# A nanobody against transcription elongation factor GreAB

The target was transcription elongation factor GreAB from Betaproteobacteria, possibly a single domain of it: MNTTLSNTERMLTEIDYFRLSKLDKLSYPIELEDGLDAAEVVDSAEIPDDVVTMNSLFVIADDTTGHRTQLRLCYPGNAAPAQGNISVLSPAGASMLGLRCGAIASWRSLQGEVRFARIVELLFQPEAAGDYSL

The starting nanobody, numbered sequentially rather than by an antibody scheme, was: QVQLQESGGGLVQPGGSLRLSCAASGFIERIILIRWYRQAPGEEREFVAFIFINFPVTNYADSVKGRFTISRDNGKNTLYLQMNSLKPEDTAVYFCVALLETFQESWGQGTQVTVSS

A model of the two together, with the target as the first chain:
């Protein structure tokens, strides 16, 4: 057994943690509840540049097909799924929050099927660009 | 709108302890969390610790975990940084910093901590 325990290591910035805590908790999918309970909350200046934070632009690979998709993780008011802007309140979006490149997200689809995707690449992270207020 | 005043700094021998205070005044109900940063001469500012006001969440830099404790006085608008097992590399000016609901920061003026024999 590794000395470093991780059940899907997640990190959130203190700002993202606060903003998410202000959302209506009745709207949380189980993936968000689990992710927030498990996450390490760190200072925005200390978050690694390969972690999916709010408003990050990143690439996933579908675990079944290998098909790559570019996504932006966003707060609900900015969601536009057809354009790849997925809400953090969606099961998929919630499952990806706080994961590093190489990690596998899992979530339950609308049809009840468990889906998997690997975080392949971070294209833009607001914190790495010095923007902590998006 | 929020003003911070640090106190409690000073000269201490290695292995000693200090307790820093950060007194907040003004529109303190707008504070999300309080941070401690430190800055040694010629160095960039370094994160030390934070505490949320309304959530039971704290965090510490790896360099201070197990030695420093951030806490808060529920009866007053004062936050503390208890610094134990001090080392020469802890020598710095320590700043408390309030993060406001607007995500703007309000900085104190700093208090000097010097650890030397």
């Amino acid at each position: 057994m590794n000395t470093t325990l991780s059940n899907t290591e997640r990190m959130l910035t203190e700002i993202d943690y606060f903003r998410l805590s202000k959302l209506d908790k009745l709207s949380y999918p189980i993936e968000l509840e689990d992710g927030l309970d498990a996450a390490e909350v760190v200072d925005s200046a200390e978050i690694p540049d390969d972690v999916v934070t709010m408003n990050s632009l990143f690439v996933i690979a579908d675990d079944t097909t290998g098909h790559r998709t570019q996504l932006r993780l966003c707060y609900p008011g900015n969601a536009a799924p057809a354009q790849g802007n997925i809400s953090v309140l969606s099961p998929a979006g919630a499952s990806m929050l706080g994961l590093r490149c190489g990690a596998i997200a899992s979530w339950r689809s609308l049809q009840g099927e468990v889906r998997f995707a690997r975080i392949v690449e971070l294209l833009f992270q607001p914190e790495a660009a010095g923007d902590y207020s998006l | 709108q929020v003003q911070l005043q640090e106190s409690g700094g000073g000269l201490v021998q290695p292995g000693g302890s200090l307790r820093l205070s950060c007194a907040a005044s003004g529109f303190i109900e707008r504070i999300i969390l309080i941070r401690w940063y430190r800055q040694a001469p010629g160095e960039e500012r370094e994160f030390v610790a934070f505490i949320f006001i309304n959530f039971p969440v704290t965090n510490y830099a790896d360099s201070v975990k197990g030695r420093f404790t951030i806490s808060r006085d529920n009866g007053k608008n004062t936050l503390y940084l208890q610094m134990n097992s001090l080392k020469p590399e802890d020598t710095a000016v320590y700043f408390c910093v309030a993060l406001l609901e607007t995500f703007q920061e309000s900085w104190g003026q700093g208090t000097q901590v010097t650890v030397s024999s």

All structures and changes in binding described here were predicted by computer, not measured.

## Around the target's E14 and F18

Trial 1 made the substitution F52->H in the binder's CDR2, where the phenylalanine lay against E14, Y17 and F18 of a target helix. The variant underperformed the starting design in silico, and no reliable binding pose emerged. Histidine is smaller and more polar, so it was probably a poorer partner for the target's aromatic rings.

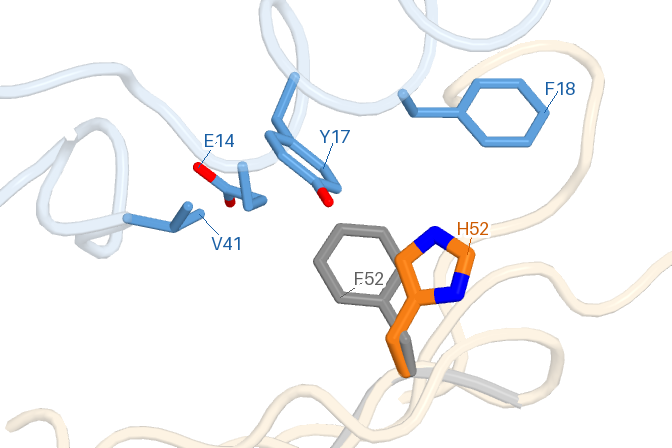
F52->H laid onto the earlier pose near target E14, Y17, F18 and V41, with the old side chain gray, the new one orange and target residues blue. Here and below, any dashes link polar atoms that lie close in one sampled model; the description keeps to bonds found in a majority of the models.

Trial 2 tested F55->L, further along CDR2, where the ring rested on the target's Y17, F18 and S21. This was predicted to be highly beneficial, and the variant became the running best. Leucine kept the same partners, while the binder's F103 gained a contact with target S133. The contacts alone did not explain so large a gain, though a compact, branched hydrophobe may have fitted the helix surface better than a flat ring.

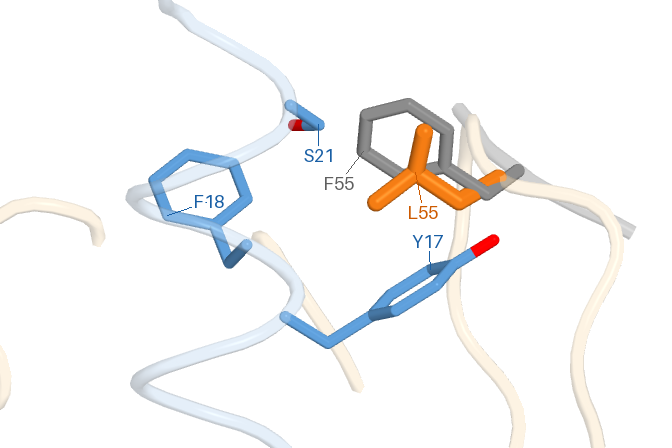
F55->L beside target Y17, F18 and S21.

In trial 3, R35->K changed a CDR1 arginine that formed salt bridges with the target's E14 and D43 and also leaned on D43. The variant outperformed the running best in silico and replaced it, so L55 and K35 were both carried forward. Lysine preserved all of these interactions, leaving no obvious cause for the improvement. Its smaller charged group may have sat more easily between the carboxylates.

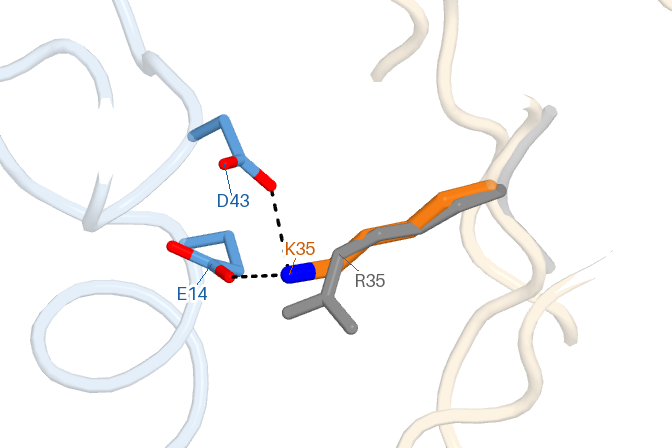
R35->K with target E14 and D43.

Trial 4 returned to CDR2 with L55->T, replacing the leucine that covered target Y17, F18 and S21. The result was expected to be a much weaker binder than the running best. Threonine made no lasting contact with the target, and the binder's F52 lost its hold on target F18. A short, partly polar side chain apparently could neither reach the helix nor support the neighboring packing.

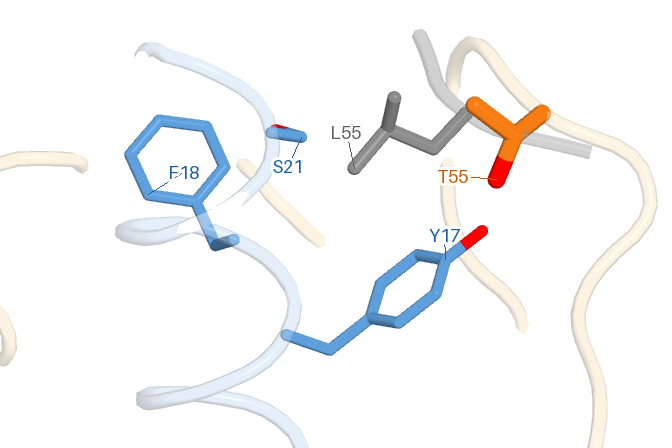
L55->T near target Y17, F18 and S21.

Trial 5 introduced I32->R in CDR1, where isoleucine touched the target's F18. It was predicted to destabilize the complex severely, and the variant could not be placed on the target with confidence. Arginine can stack on aromatic rings, but here its length and charge probably did not suit a close nonpolar contact.

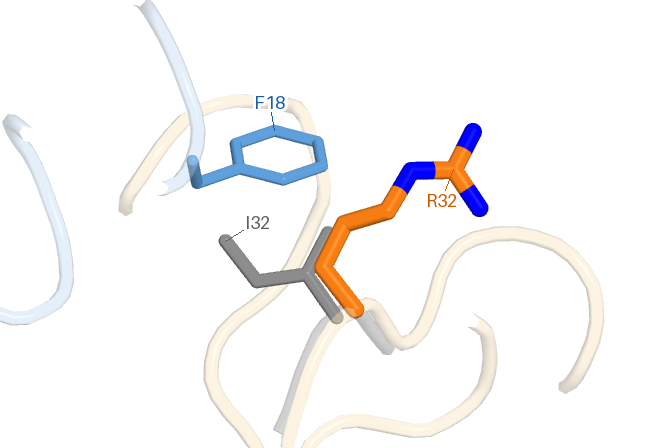
I32->R next to target F18.

## CDR3 and the target's I15 and R19

Trial 6 made F103->L in CDR3, whose phenylalanine sat against target I15, F18 and R19. The substitution was predicted to be neutral, and the running best kept F103. Leucine touched the target's I15, R19 and S133 but not F18, and the binder's K35 added packing against target E14. An aromatic ring thus seemed dispensable, provided a sizable hydrophobic group remained.

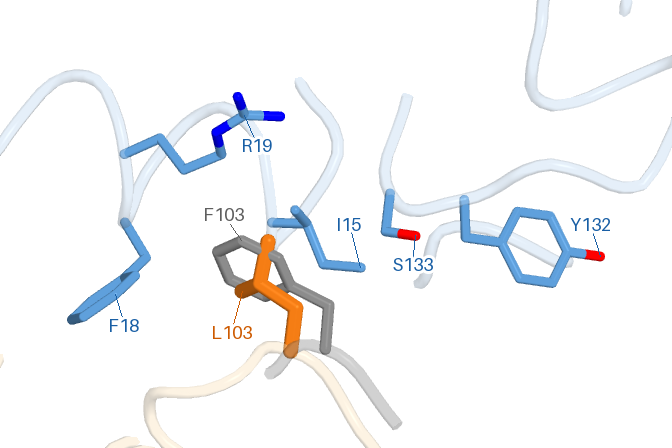
F103->L among target I15, F18, R19, Y132 and S133.

In trial 7, F103->G removed that side chain from target I15, F18 and R19 altogether. This variant underperformed the running best in silico. Glycine only grazed the target's I15, R19, Y132 and S133. The binder's E101 picked up a contact with target F18 and a backbone hydrogen bond to target R19, but these apparently did not make up for the lost nonpolar surface.

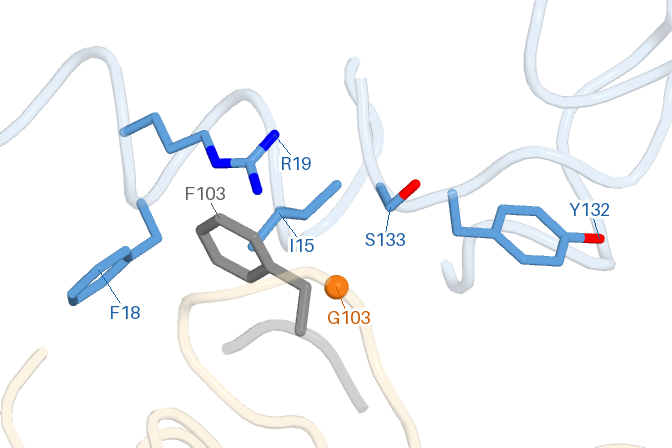
F103->G with target I15, F18, R19, Y132 and S133.

## The target strand and the CDR1 contacts

Trial 8 tested N59->G in CDR2, where asparagine formed a hydrogen bond to the backbone of V41 in a target strand. The prediction was that this would be deleterious. Glycine scarcely reached V41, and the binder's F50 lost contact with target D43, although a salt bridge appeared between binder K65 and target E40. The hydrogen bond probably helped hold CDR2 against the strand in a way that the new ion pair could not.

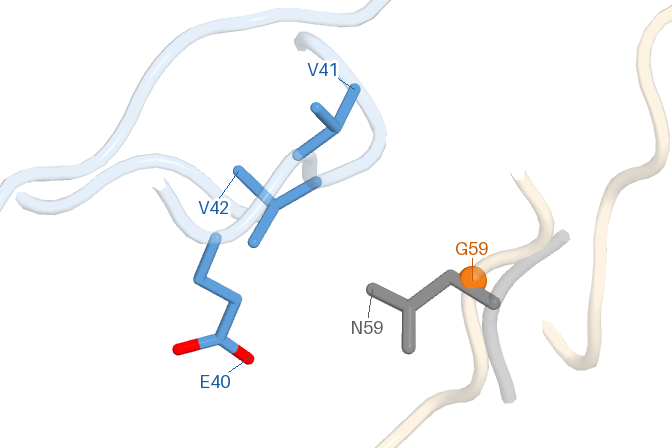
N59->G alongside target E40, V41 and V42.

Trial 9, I32->V, shortened the CDR1 side chain resting on target F18 by one carbon. The variant was expected to bind about as well as the running best, and the substitution was not carried forward. Valine still reached F18. Together with the arginine result, this suggested that a compact nonpolar group mattered more here than its exact length.

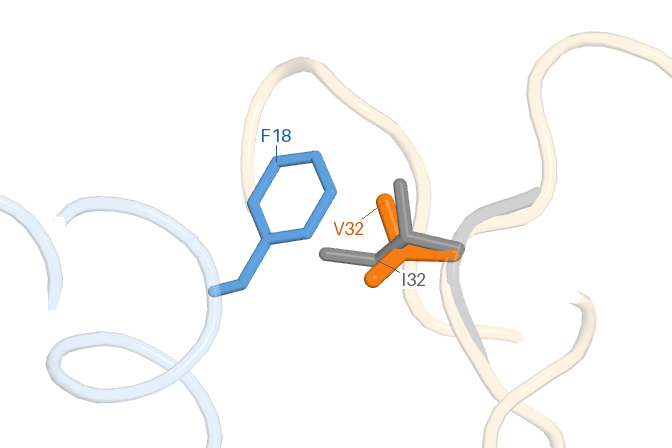
I32->V next to target F18.

Trial 10 changed the adjacent CDR1 residue with L33->F, where leucine lay against the target's E14. In silico, the variant underperformed the running best by a wide margin. No dependable pose was found, so the cause was uncertain. Target E14 was already surrounded by the binder's K35, F50 and F52, and there may have been no room for another rigid ring.

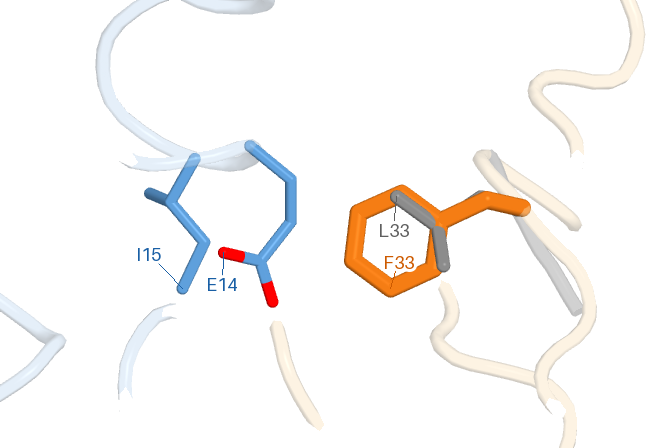
L33->F near target E14 and I15.

## The packing positions of CDR2 and CDR3

Trial 11 made F50->H in CDR2, where the ring spanned the target's helical E14 and the V41, V42 and D43 stretch. The substitution was predicted to be strongly deleterious, and it left the binding pose unresolved. Histidine retained a flat ring and might have hydrogen-bonded to the nearby acids, but the site appeared to need a larger, less polar surface against the target's valines.

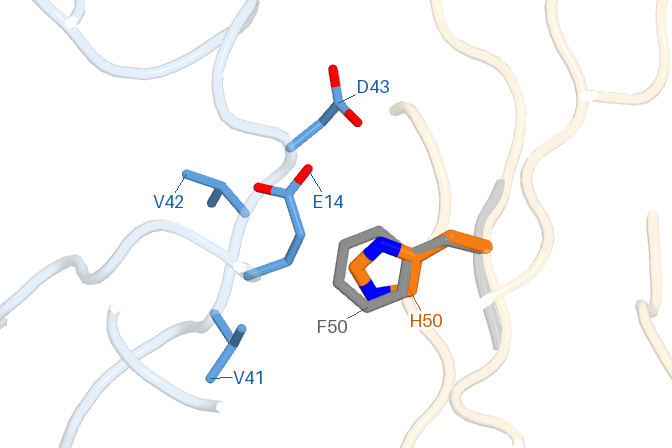
F50->H laid onto the earlier pose, with target E14, V41, V42 and D43.

In trial 12, L55->K replaced the CDR2 leucine on target Y17, F18 and S21 with a long, charged side chain. The variant was expected to be a weaker binder than the running best. Lysine touched only target Y17, and the binder's F52 again lost target F18. Its methylene chain may have supplied some of the packing that threonine lacked, which would explain the smaller predicted loss, but it did not match leucine's coverage.

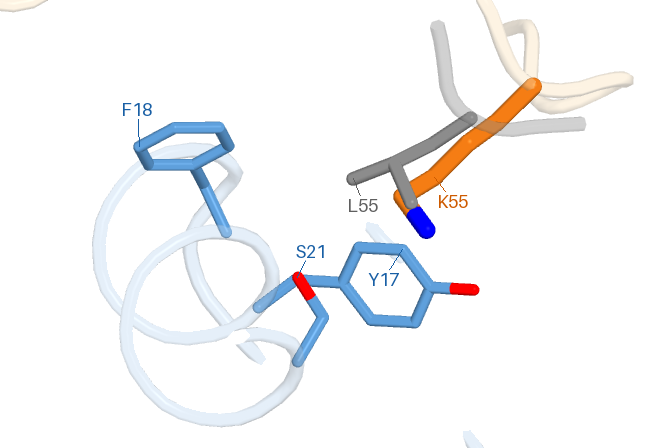
L55->K beside target Y17, F18 and S21.

Trial 13 put an amide in place of the CDR3 ring on target I15, F18 and R19, through F103->N. Marked destabilization of the complex was predicted. Like glycine, asparagine made only glancing contact with the target's I15, R19, Y132 and S133, but without the added contacts from binder E101. Although close to leucine in size, it fared far worse, which suggested that this position depended on hydrophobicity.

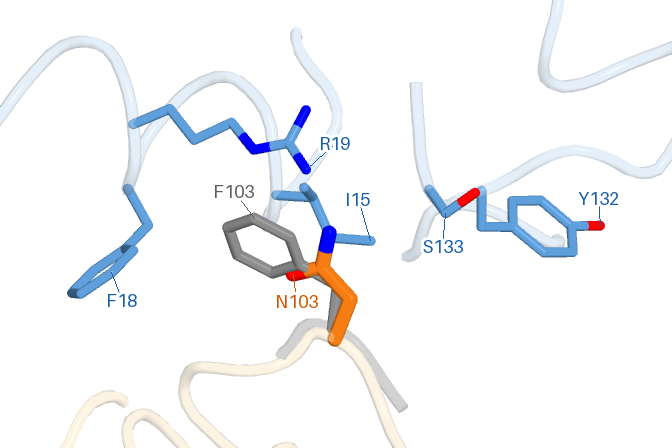
F103->N among target I15, F18, R19, Y132 and S133.

Trial 14 tested F50->V at the CDR2 position bridging target E14, V41, V42 and D43. This variant was expected to be a far weaker binder than the running best, and its placement on the target was unreliable. Valine kept the nonpolar character but was probably too short to span the gap between helix and strand.

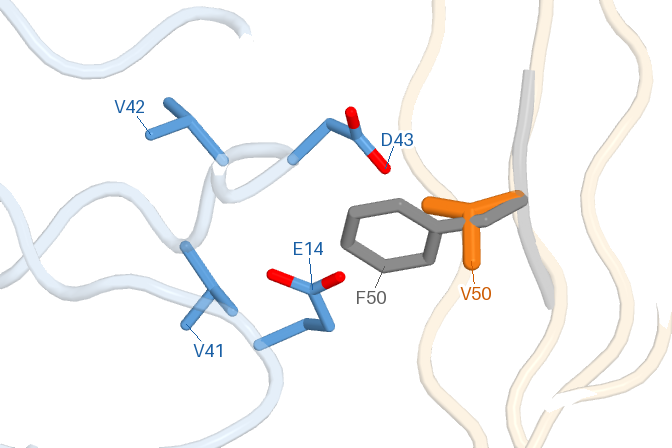
F50->V laid onto the earlier pose, with target E14, V41, V42 and D43.

Trial 15 made F50->K, exchanging the same ring on target E14, V41, V42 and D43 for a positive charge. The variant greatly underperformed the running best in silico, again without a trustworthy pose. The target's E14 and D43 were already paired with binder K35, so another cation may have added little while giving up the broad nonpolar face that histidine and valine also lacked.

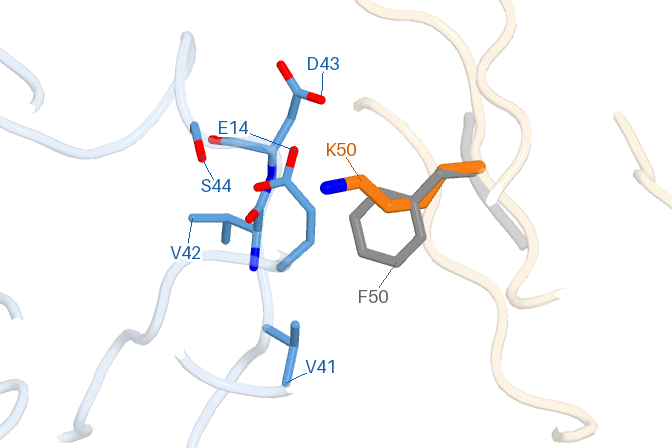
F50->K laid onto the earlier pose, with target E14, V41, V42, D43 and S44.

## The interface as a whole

The best design overall carried R35->K + F55->L and was expected to be a much stronger binder than the starting nanobody, although its interface was modelled with only moderate confidence.

Its sequence was: QVQLQESGGGLVQPGGSLRLSCAASGFIERIILIKWYRQAPGEEREFVAFIFINLPVTNYADSVKGRFTISRDNGKNTLYLQMNSLKPEDTAVYFCVALLETFQESWGQGTQVTVSS

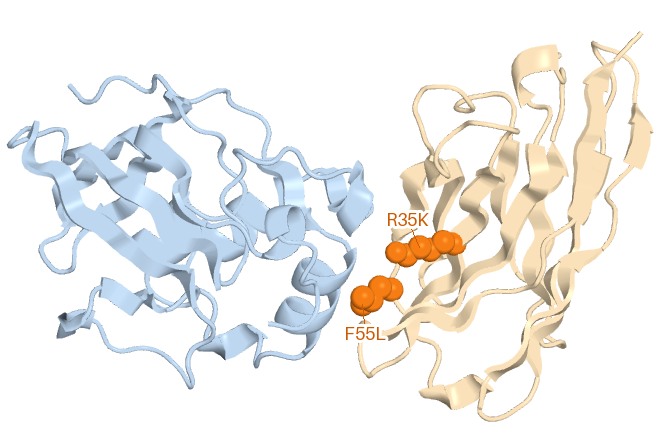
The final complex, with the target pale blue, the binder pale orange and the side chains that differ from the start as orange spheres.

The predictions favored a largely hydrophobic binder surface covering the target's helix from E14 to S21 and its V41 to D43 stretch. On the binder, phenylalanine was preferred at position 50 to bridge these regions, and at position 52 against the helix. Leucine was the best residue tried at position 55, over target Y17, F18 and S21. Position 103 accepted phenylalanine or leucine against target I15 and R19, and position 32 accepted isoleucine or valine against target F18.

The favored polar contacts were the binder's K35, paired with target E14 and D43, and its N59, hydrogen-bonded to the backbone of target V41. The final model also placed binder Y37, F47, V57 and L99 on the target, and binder E105 near the like charge of target E14, but none of these positions was varied.

The predictions argued against polar or charged replacements at the binder's hydrophobic positions, even beside target acids. They also disfavored shrinking the side chain at position 50, removing it at 59 or 103, and putting a bulky ring at position 33.